# Tracing a minibinder's interface with a phage tail assembly protein

The target is a phage tail assembly protein from Pseudomonas.

Target sequence: MPQDINKIPEWLTITADSATIKLSKIVKVNQIETDQLTMRSPTVREVRAATKAAPDDEEQSEMILFASLTDAGQNDLGELSVRDYKRLQAAYFRLVREDRV

Starting binder: SKKKLKKLKKKLIKKMKKNLKKFEKIFKKKGDDEKLEKVKEMKKKVKKMEKNGFISGTAAAAYYNLAYAADKKAAKEFFEEYLEILELEMELN

This is the structural model for those sequences.
């Protein structure tokens, strides 16, 4: 059972350079209804740009970064349920950990 | 439960604080000035986490990568504990 937390959730599909996140409800993103988002792995430049845009507000900086990585608007991500936003956080973390590959 | 979630977060943040001191020593020995600066920045972020109880995904990822560079066992433990917290947050919401 020590591997249960390492098991990929059923709502998540991860490749080497992206993650597809199934959302728990249909949302509107870029004026299109969807029940999933695809997140790219970040580059150093993207992380730095998000940090510079909101240097004293980690929540806003993260929102900026996630919007860029998913090709969504910040307002679209702001309308996600807390549950679905936490799915994005889990996906991001799994994308960027060094020992995944 | 909400009490379990608070306890796990507090425990994790305390572990991050302790481990950052260890990472600092390791990076000083290696002469890795870039990672030393990142440890200093992360210490400030962890102080904020301790006060407000919020661990952002981007701060968690930055910490993980510092841990992985310094102490892979600490990185693995953080991965497991952080994801446990996120799973519990999803259940409670």
């Amino acid at each position: 059972m020590p591997q249960d937390i390492n098991k990929i959730p059923e709502w998540l599909t991860i490749t080497a350079d992206s993650a597809t996140i199934k959302l728990s409800k249909i949302v509107k993103v870029n004026q299109i209804e969807t029940d999933q988002l695809t997140m790219r792995s970040p580059t150093v430049r993207e992380v730095r740009a998000a940090t510079k845009a909101a240097p004293d507000d980690e929540e806003q900086s993260e929102m900026i970064l996630f919007a860029s990585l998913t090709d969504a608007g910040q307002n679209d991500l702001g309308e996600l349920s807390v549950r679905d936003y936490k799915r994005l956080q889990a996906a991001y973390f799994r994308l960027v950990r060094e020992d995944r590959v | 439960s909400k009490k379990k979630l608070k306890k796990l977060k507090k425990k994790l943040i305390k572990k991050m604080k302790k481990n950052l001191k260890k990472f600092e020593k390791i990076f000083k020995k290696k002469g890795d000035d870039e990672k030393l600066e990142k440890v200093k920045e992360m210490k400030k972020k962890v102080k904020k986490m301790e006060k407000n109880g919020f661990i952002s995904g981007t701060a968690a990822a930055a910490y993980y990568n510092l841990a992985y560079a310094a102490d892979k066992k600490a990185a693995k433990e953080f991965f497991e504990e952080y994801l446990e917290i996120l799973e519990l947050e999803m259940e409670l919401n």

Every structure here is predicted, and every binding outcome is computed from those structures rather than measured.

## Along the binder's fourth helix

The first mutant swaps E to A at position 84, and the prediction suggests little change in affinity. Neither the glutamate nor the alanine keeps a consistent contact with the target from this spot on helix 4, so shortening the side chain has no evident interaction to remove. The starting design remains the parent, the best design so far and the one on which the next swap is made.

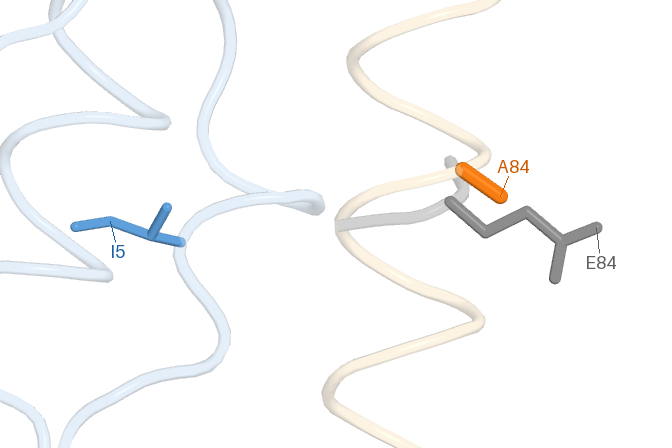
E to A at binder position 84, with the old side chain in gray, the new one in orange and target residue I5 in blue. The close-ups each come from a single predicted structure, whose polar contacts are dashed; the text counts only contacts that most of the models share.

With E to K at position 80, the modelled interface becomes neither stronger nor weaker. Both side chains rest against the target's I5. Glutamate and lysine carry opposite charges, but each has a hydrocarbon stem that can lie against an isoleucine, which may be why the reversal is tolerated. The parent keeps E80.

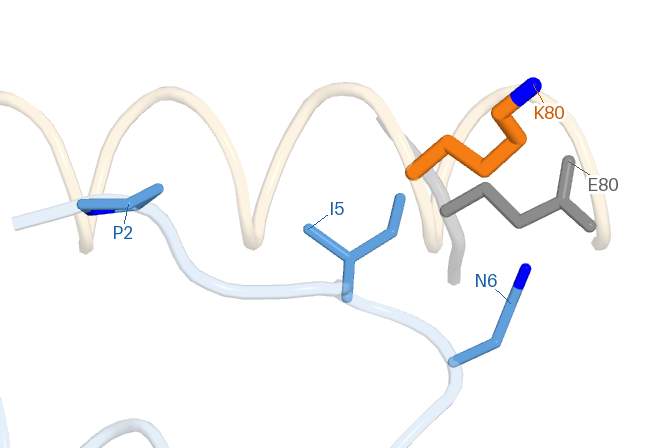
E to K at binder position 80, beside target residues P2, I5 and N6.

The binder bearing L to V at position 86 is predicted to hold the target about as well as the parent. Leucine packs against the target's Q89 and A90, whereas the shorter valine meets the target's K86. One patch of packing appears to substitute for another, and the binder keeps L86.

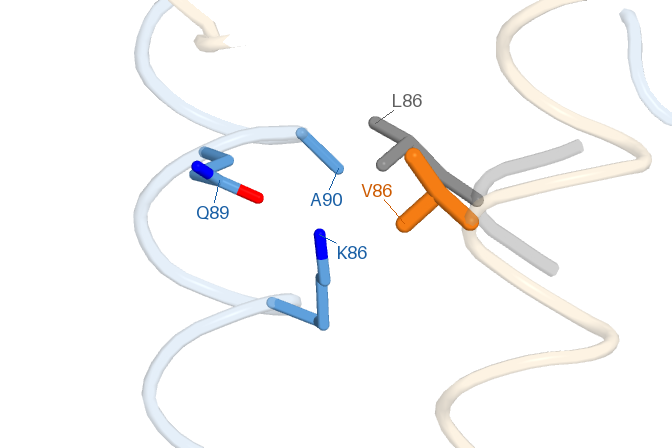
L to V at binder position 86, with target residues K86, Q89 and A90.

For K to L at position 76, predicted affinity rises relative to the parent. The lysine has no lasting partner on the target, while the leucine just grazes the target's I5 and D99. A nonpolar side chain could suit the neighborhood of I5, but such light contact does not fully explain the gain. This mutant becomes the parent, and L76 is carried forward.

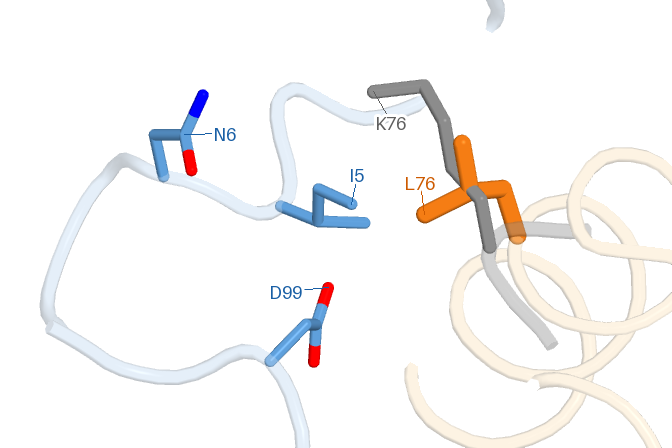
K to L at binder position 76, near target residues I5, N6 and D99.

Swapping M to W at position 90 brings a predicted loss of affinity. In the parent, the methionine nestles among the target's W11, R83, K86 and R87 and makes a backbone hydrogen bond to R83. The tryptophan mutant cannot be placed reliably on the target, so there are no new contacts to interpret. A rigid, bulky ring may fit poorly where a flexible chain lies, though that is conjecture. M90 stays.

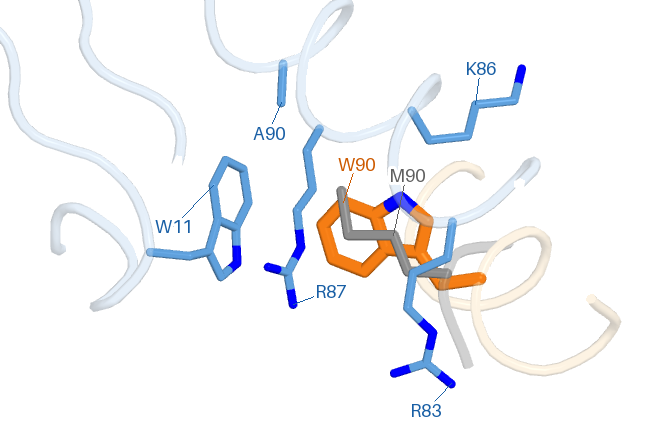
M to W at binder position 90, with target residues W11, R83, K86, R87 and A90.

Under E to Q at position 89, the interface is expected to weaken. The glutamate both packs against the target's K86 and forms a salt bridge with it. Glutamine, similar in size but neutral, preserves only the packing. The binder's E80 also picks up a contact with the target's P2, apparently without making up the difference. Because the shape changes so little, the missing charge is the likely cause, and the parent retains E89.

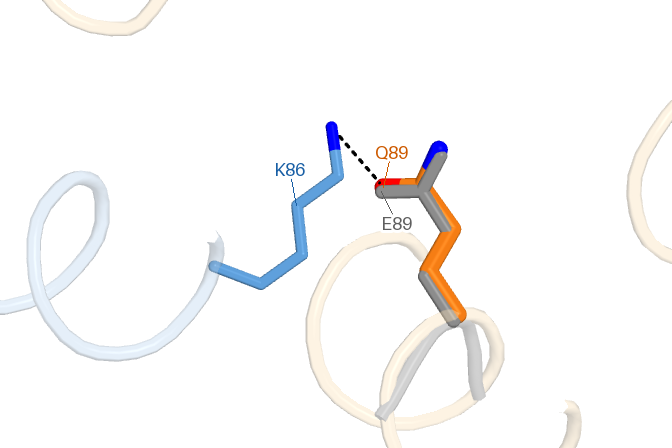
E to Q at binder position 89, next to the target's K86.

## Around the target's F93

The binder with F to E at position 78 is predicted to stick less well than the parent. The phenylalanine lies against the target's F93, while the glutamate finds no stable contact. The cost could come from losing that packing, from placing a charge beside a nonpolar surface, or from both. F78 is kept.

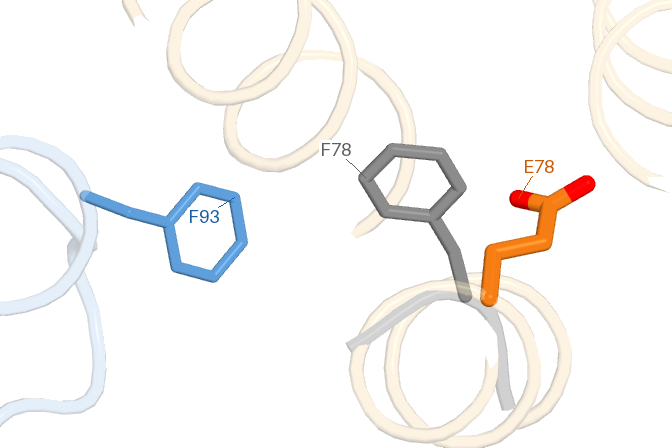
F to E at binder position 78, with the target's F93.

For F to G at position 79, computed affinity rises sharply. The phenylalanine packs against the target's I5, F93, R94 and R97, whereas glycine only brushes I5 and F93. Contacts also shift elsewhere. The binder's Y64 gains packing with the target's I5, the binder's Y68 reaches the target's E98, and the binder's E80 forms a backbone-to-backbone hydrogen bond with the target's Q3. Meanwhile, the binder's A60 and F78 lose touch with the target's F93.

One reading is that removing the ring lets the target's N-terminal stretch settle against the binder. A residue with many neighbors can still stand in the way of a better fit. The result also suggests that the contact made by the binder's F78 is dispensable, at least in this arrangement. G79 joins L76 in the new parent.

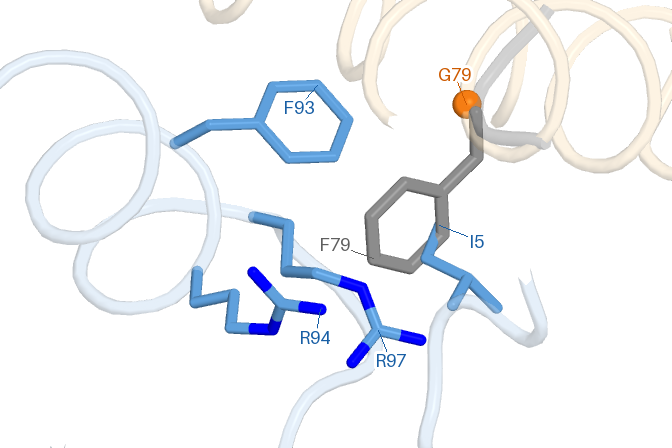
F to G at binder position 79, among target residues I5, F93, R94 and R97.

## The end of helix 4 and the loop before helix 3

The swap of M to R at position 90 points to a large loss in predicted affinity. Arginine still packs against the target's R83 and R87, but it brings its positive charge close to theirs. The methionine's packing with the target's W11 and K86 disappears, as does its backbone hydrogen bond to R83, and the binder's Y68 lets go of the target's E98. Repulsion and lost packing plausibly act together. The parent is unchanged.

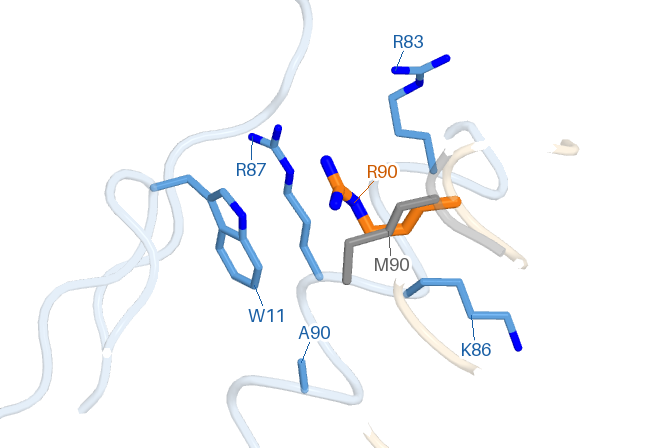
M to R at binder position 90, shown with target residues W11, R83, K86 and R87.

With F to Y at position 54, the modelled interface grows stronger. This loop residue packs against the target's E59 in both forms, and tyrosine adds a hydrogen bond to the target's Q89. Nearby, the binder's T58 gains a hydrogen bond to the target's E62. The likely advantage is that tyrosine keeps the ring while offering a hydroxyl to a polar part of the target. The parent now carries Y54, L76 and G79.

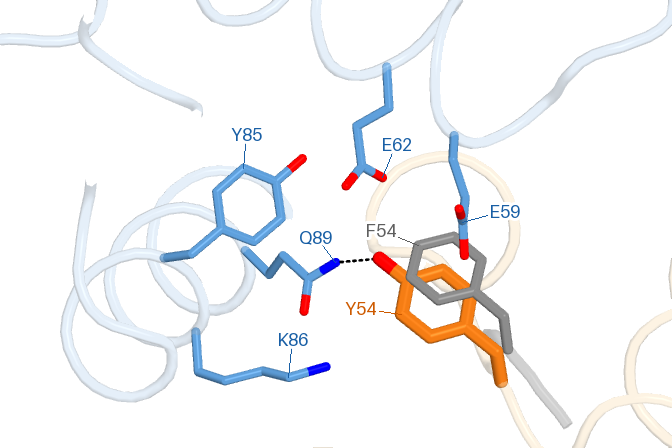
F to Y at binder position 54, with target residues including E59, E62 and Q89.

## The rim and the surface beyond it

The binder carrying E to D at position 87 is expected to bind about as well as the parent. Glutamate touches the target's Q3, and aspartate, one carbon shorter, no longer holds any regular contact. That bit of packing seems to contribute little. E87 stays in the parent.

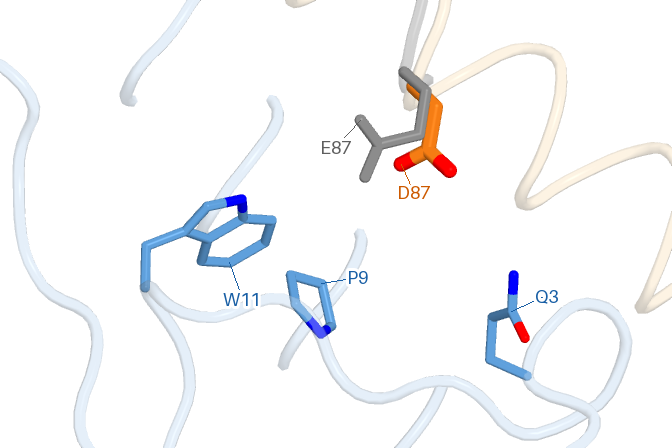
E to D at binder position 87, near target residues Q3, P9 and W11.

For E to K at position 37, predicted affinity stays level. The position is on helix 2, and neither side chain engages the target, so reversing the charge makes or breaks no direct interaction. The swap is not carried forward.

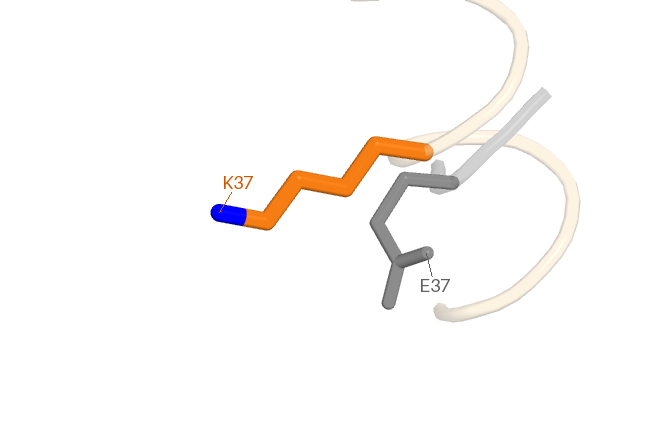
E to K at binder position 37, with no target residue near enough to draw.

## Helix 3 and the start of helix 4

Changing T to Y at position 58 gives a steep drop in computed affinity. Near the start of helix 3, the threonine hydrogen bonds to the target's E58 and E62, makes a backbone hydrogen bond to E62, and packs against E62 and Y92.

Tyrosine keeps the backbone bond but gives up the other hydrogen bonds and the contact with the target's Y92. It instead packs against the target's V47, E58, S61, E62 and L65, with hydrogen bonds to the backbone of V47 and to both the backbone and side chain of T51. Elsewhere, the binder's Y54 gains a hydrogen bond to the target's E62, and the binder's L86 loses contact with the target's K86. Despite all the new neighbors, the large ring probably disrupts a close polar fit that suits a small hydroxyl side chain. T58 is retained.

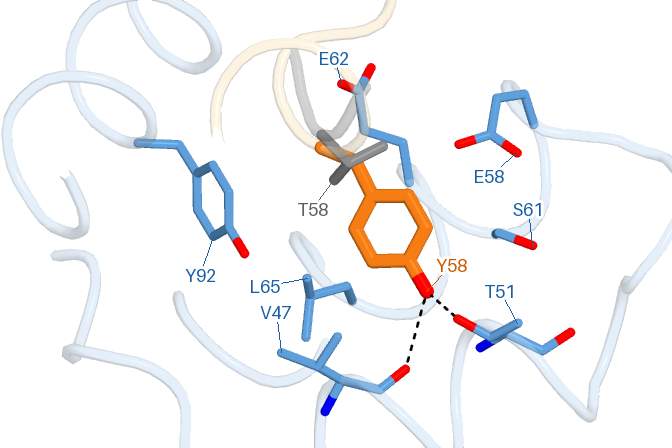
T to Y at binder position 58, among target residues V47, T51, E58, S61, E62, L65 and Y92.

Under K to P at position 72, the predicted strength of the interface hardly moves. Neither residue has a persistent contact with the target. Proline often disrupts helices but is better tolerated in their first turn, which may apply this early in helix 4. The parent keeps K72.

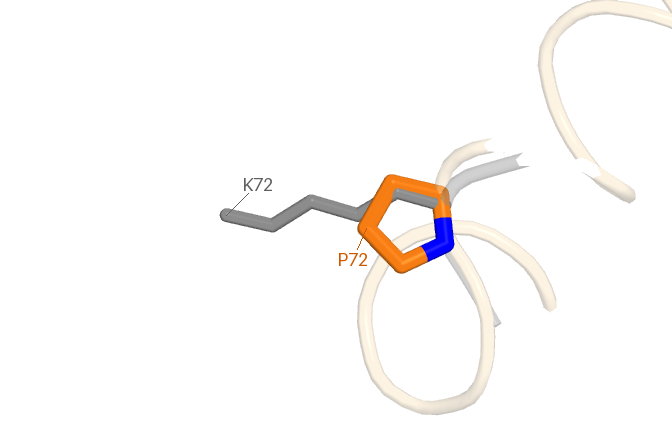
K to P at binder position 72, where no target residue lies close enough to be shown.

## Nonpolar and charged patches facing helices 4 and 2

The binder bearing L to D at position 83 is predicted to hold the target far less well than the parent. Leucine sits among the target's Q3, I5, F93 and R94, and aspartate trades all that packing for a salt bridge with R94. The binder's F78 regains the target's F93, but the binder's Y64 and N65 lose their packing with the target's I5 and R97, respectively. The backbone bond between the binder's E80 and the target's Q3 also goes. Leucine appears to anchor this region in a way that a charge pair cannot replace, and it stays.

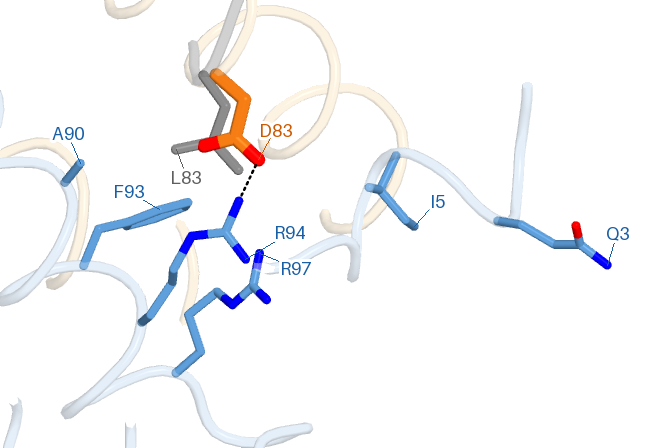
L to D at binder position 83, with target residues including Q3, I5, F93 and R94.

For M to D at position 90, modelled affinity falls a long way. Aspartate forms salt bridges with the target's R83 and R87 and keeps the packing and backbone bond with R83, but it lacks methionine's packing against W11, K86 and R87. The binder's L83 and N93 also lose the target's Q3 and V82, respectively. The binder's K9 comes close to the like-charged target K86, while the binder's S56 gains packing with the target's E58.

Tryptophan, arginine and aspartate all fare worse here, so charge alone cannot be the explanation. The site seems to favor a slender, flexible, nonpolar chain, and M90 remains.

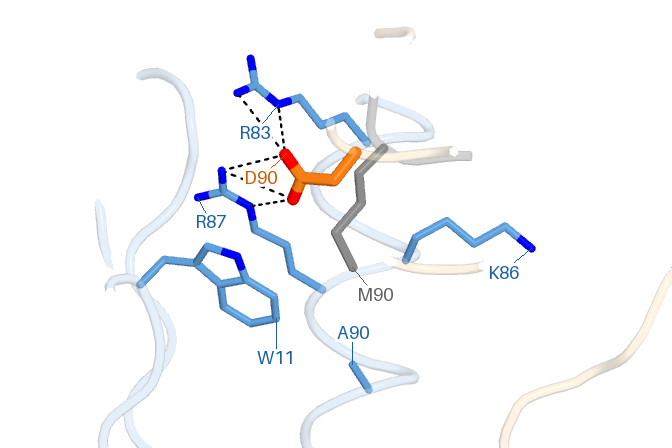
M to D at binder position 90, beside target residues W11, R83, K86 and R87.

Swapping K to L at position 45 looks neutral for predicted affinity. This helix 2 lysine packs against the target's E58 and forms a salt bridge with it, while leucine scarcely reaches it. The binder's T58 also loses a hydrogen bond to the target's E62. Neither loss seems costly, perhaps because water can satisfy these polar groups instead. The parent keeps K45.

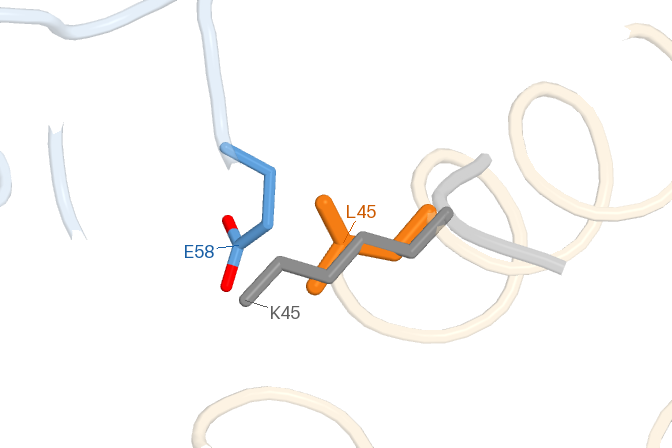
K to L at binder position 45, with the target's E58.

With Y to K at position 82, the interface is predicted to become much weaker. The tyrosine on helix 4 rests against the target's F93, whereas lysine settles on no target residue. The binder's T58 again loses a hydrogen bond to the target's E62. Since that loss is tolerated in the position 45 mutant, replacing the aromatic ring with a charged chain is the more likely cause. Y82 stays.

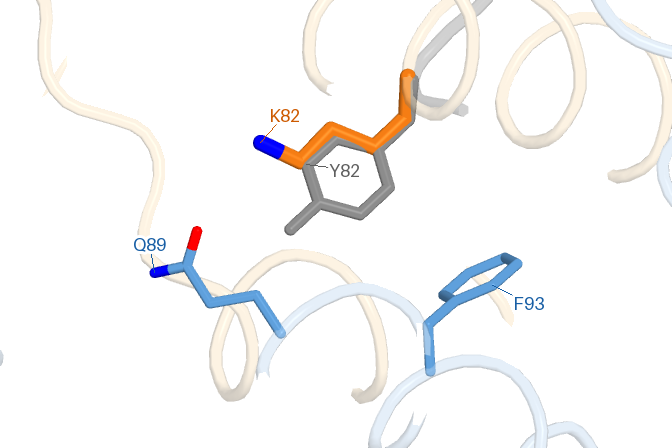
Y to K at binder position 82, near target residues Q89 and F93.

## The whole interface

The best design overall combines F to Y at position 54, K to L at position 76 and F to G at position 79. It is predicted to bind far better than the starting design, and its interface is modelled with confidence.

Final binder: SKKKLKKLKKKLIKKMKKNLKKFEKIFKKKGDDEKLEKVKEMKKKVKKMEKNGYISGTAAAAYYNLAYAADKKAALEFGEEYLEILELEMELN

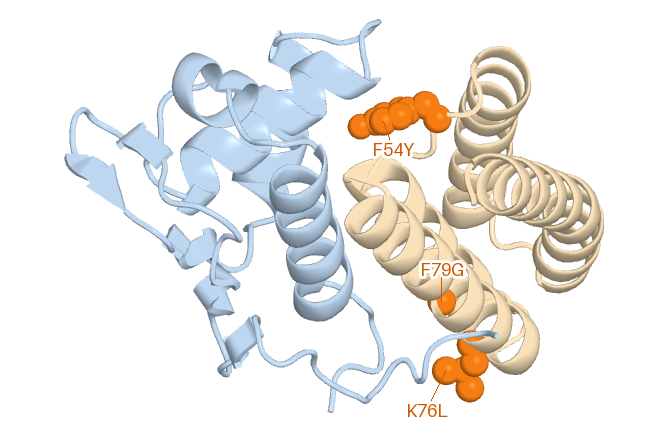
The whole final complex, with the target in pale blue, the binder in pale orange and the side chains that differ from the start as orange spheres.

The predictions favor nonpolar packing along binder helix 4: an aromatic ring at position 82 against the target's F93, leucine at 83 beside the target's I5 and F93, and methionine at 90 among the target's W11 and basic residues. They also favor leucine at 76 and, strongly, glycine at 79, which seems to leave room for the target's N-terminal stretch. On helix 3, the binder's Y64, N65 and Y68 meet the target's C-terminal stretch, although no swap tests them.

Among polar contacts, the predictions favor a small hydroxyl side chain at binder position 58 for the target's E58 and E62, tyrosine at 54 for the target's Q89, and a negative charge at 89 for the target's K86. Binder positions 37, 45, 72, 80, 84, 86 and 87 each tolerate the swap tried, though E84 is tested before it comes to touch the target's M1 and P2, as it does in the final design. The models argue against bulky rings at binder positions 58 and 90, and against charges in place of the packing residues at 78, 82, 83 and 90, even where the charge would make a new salt bridge.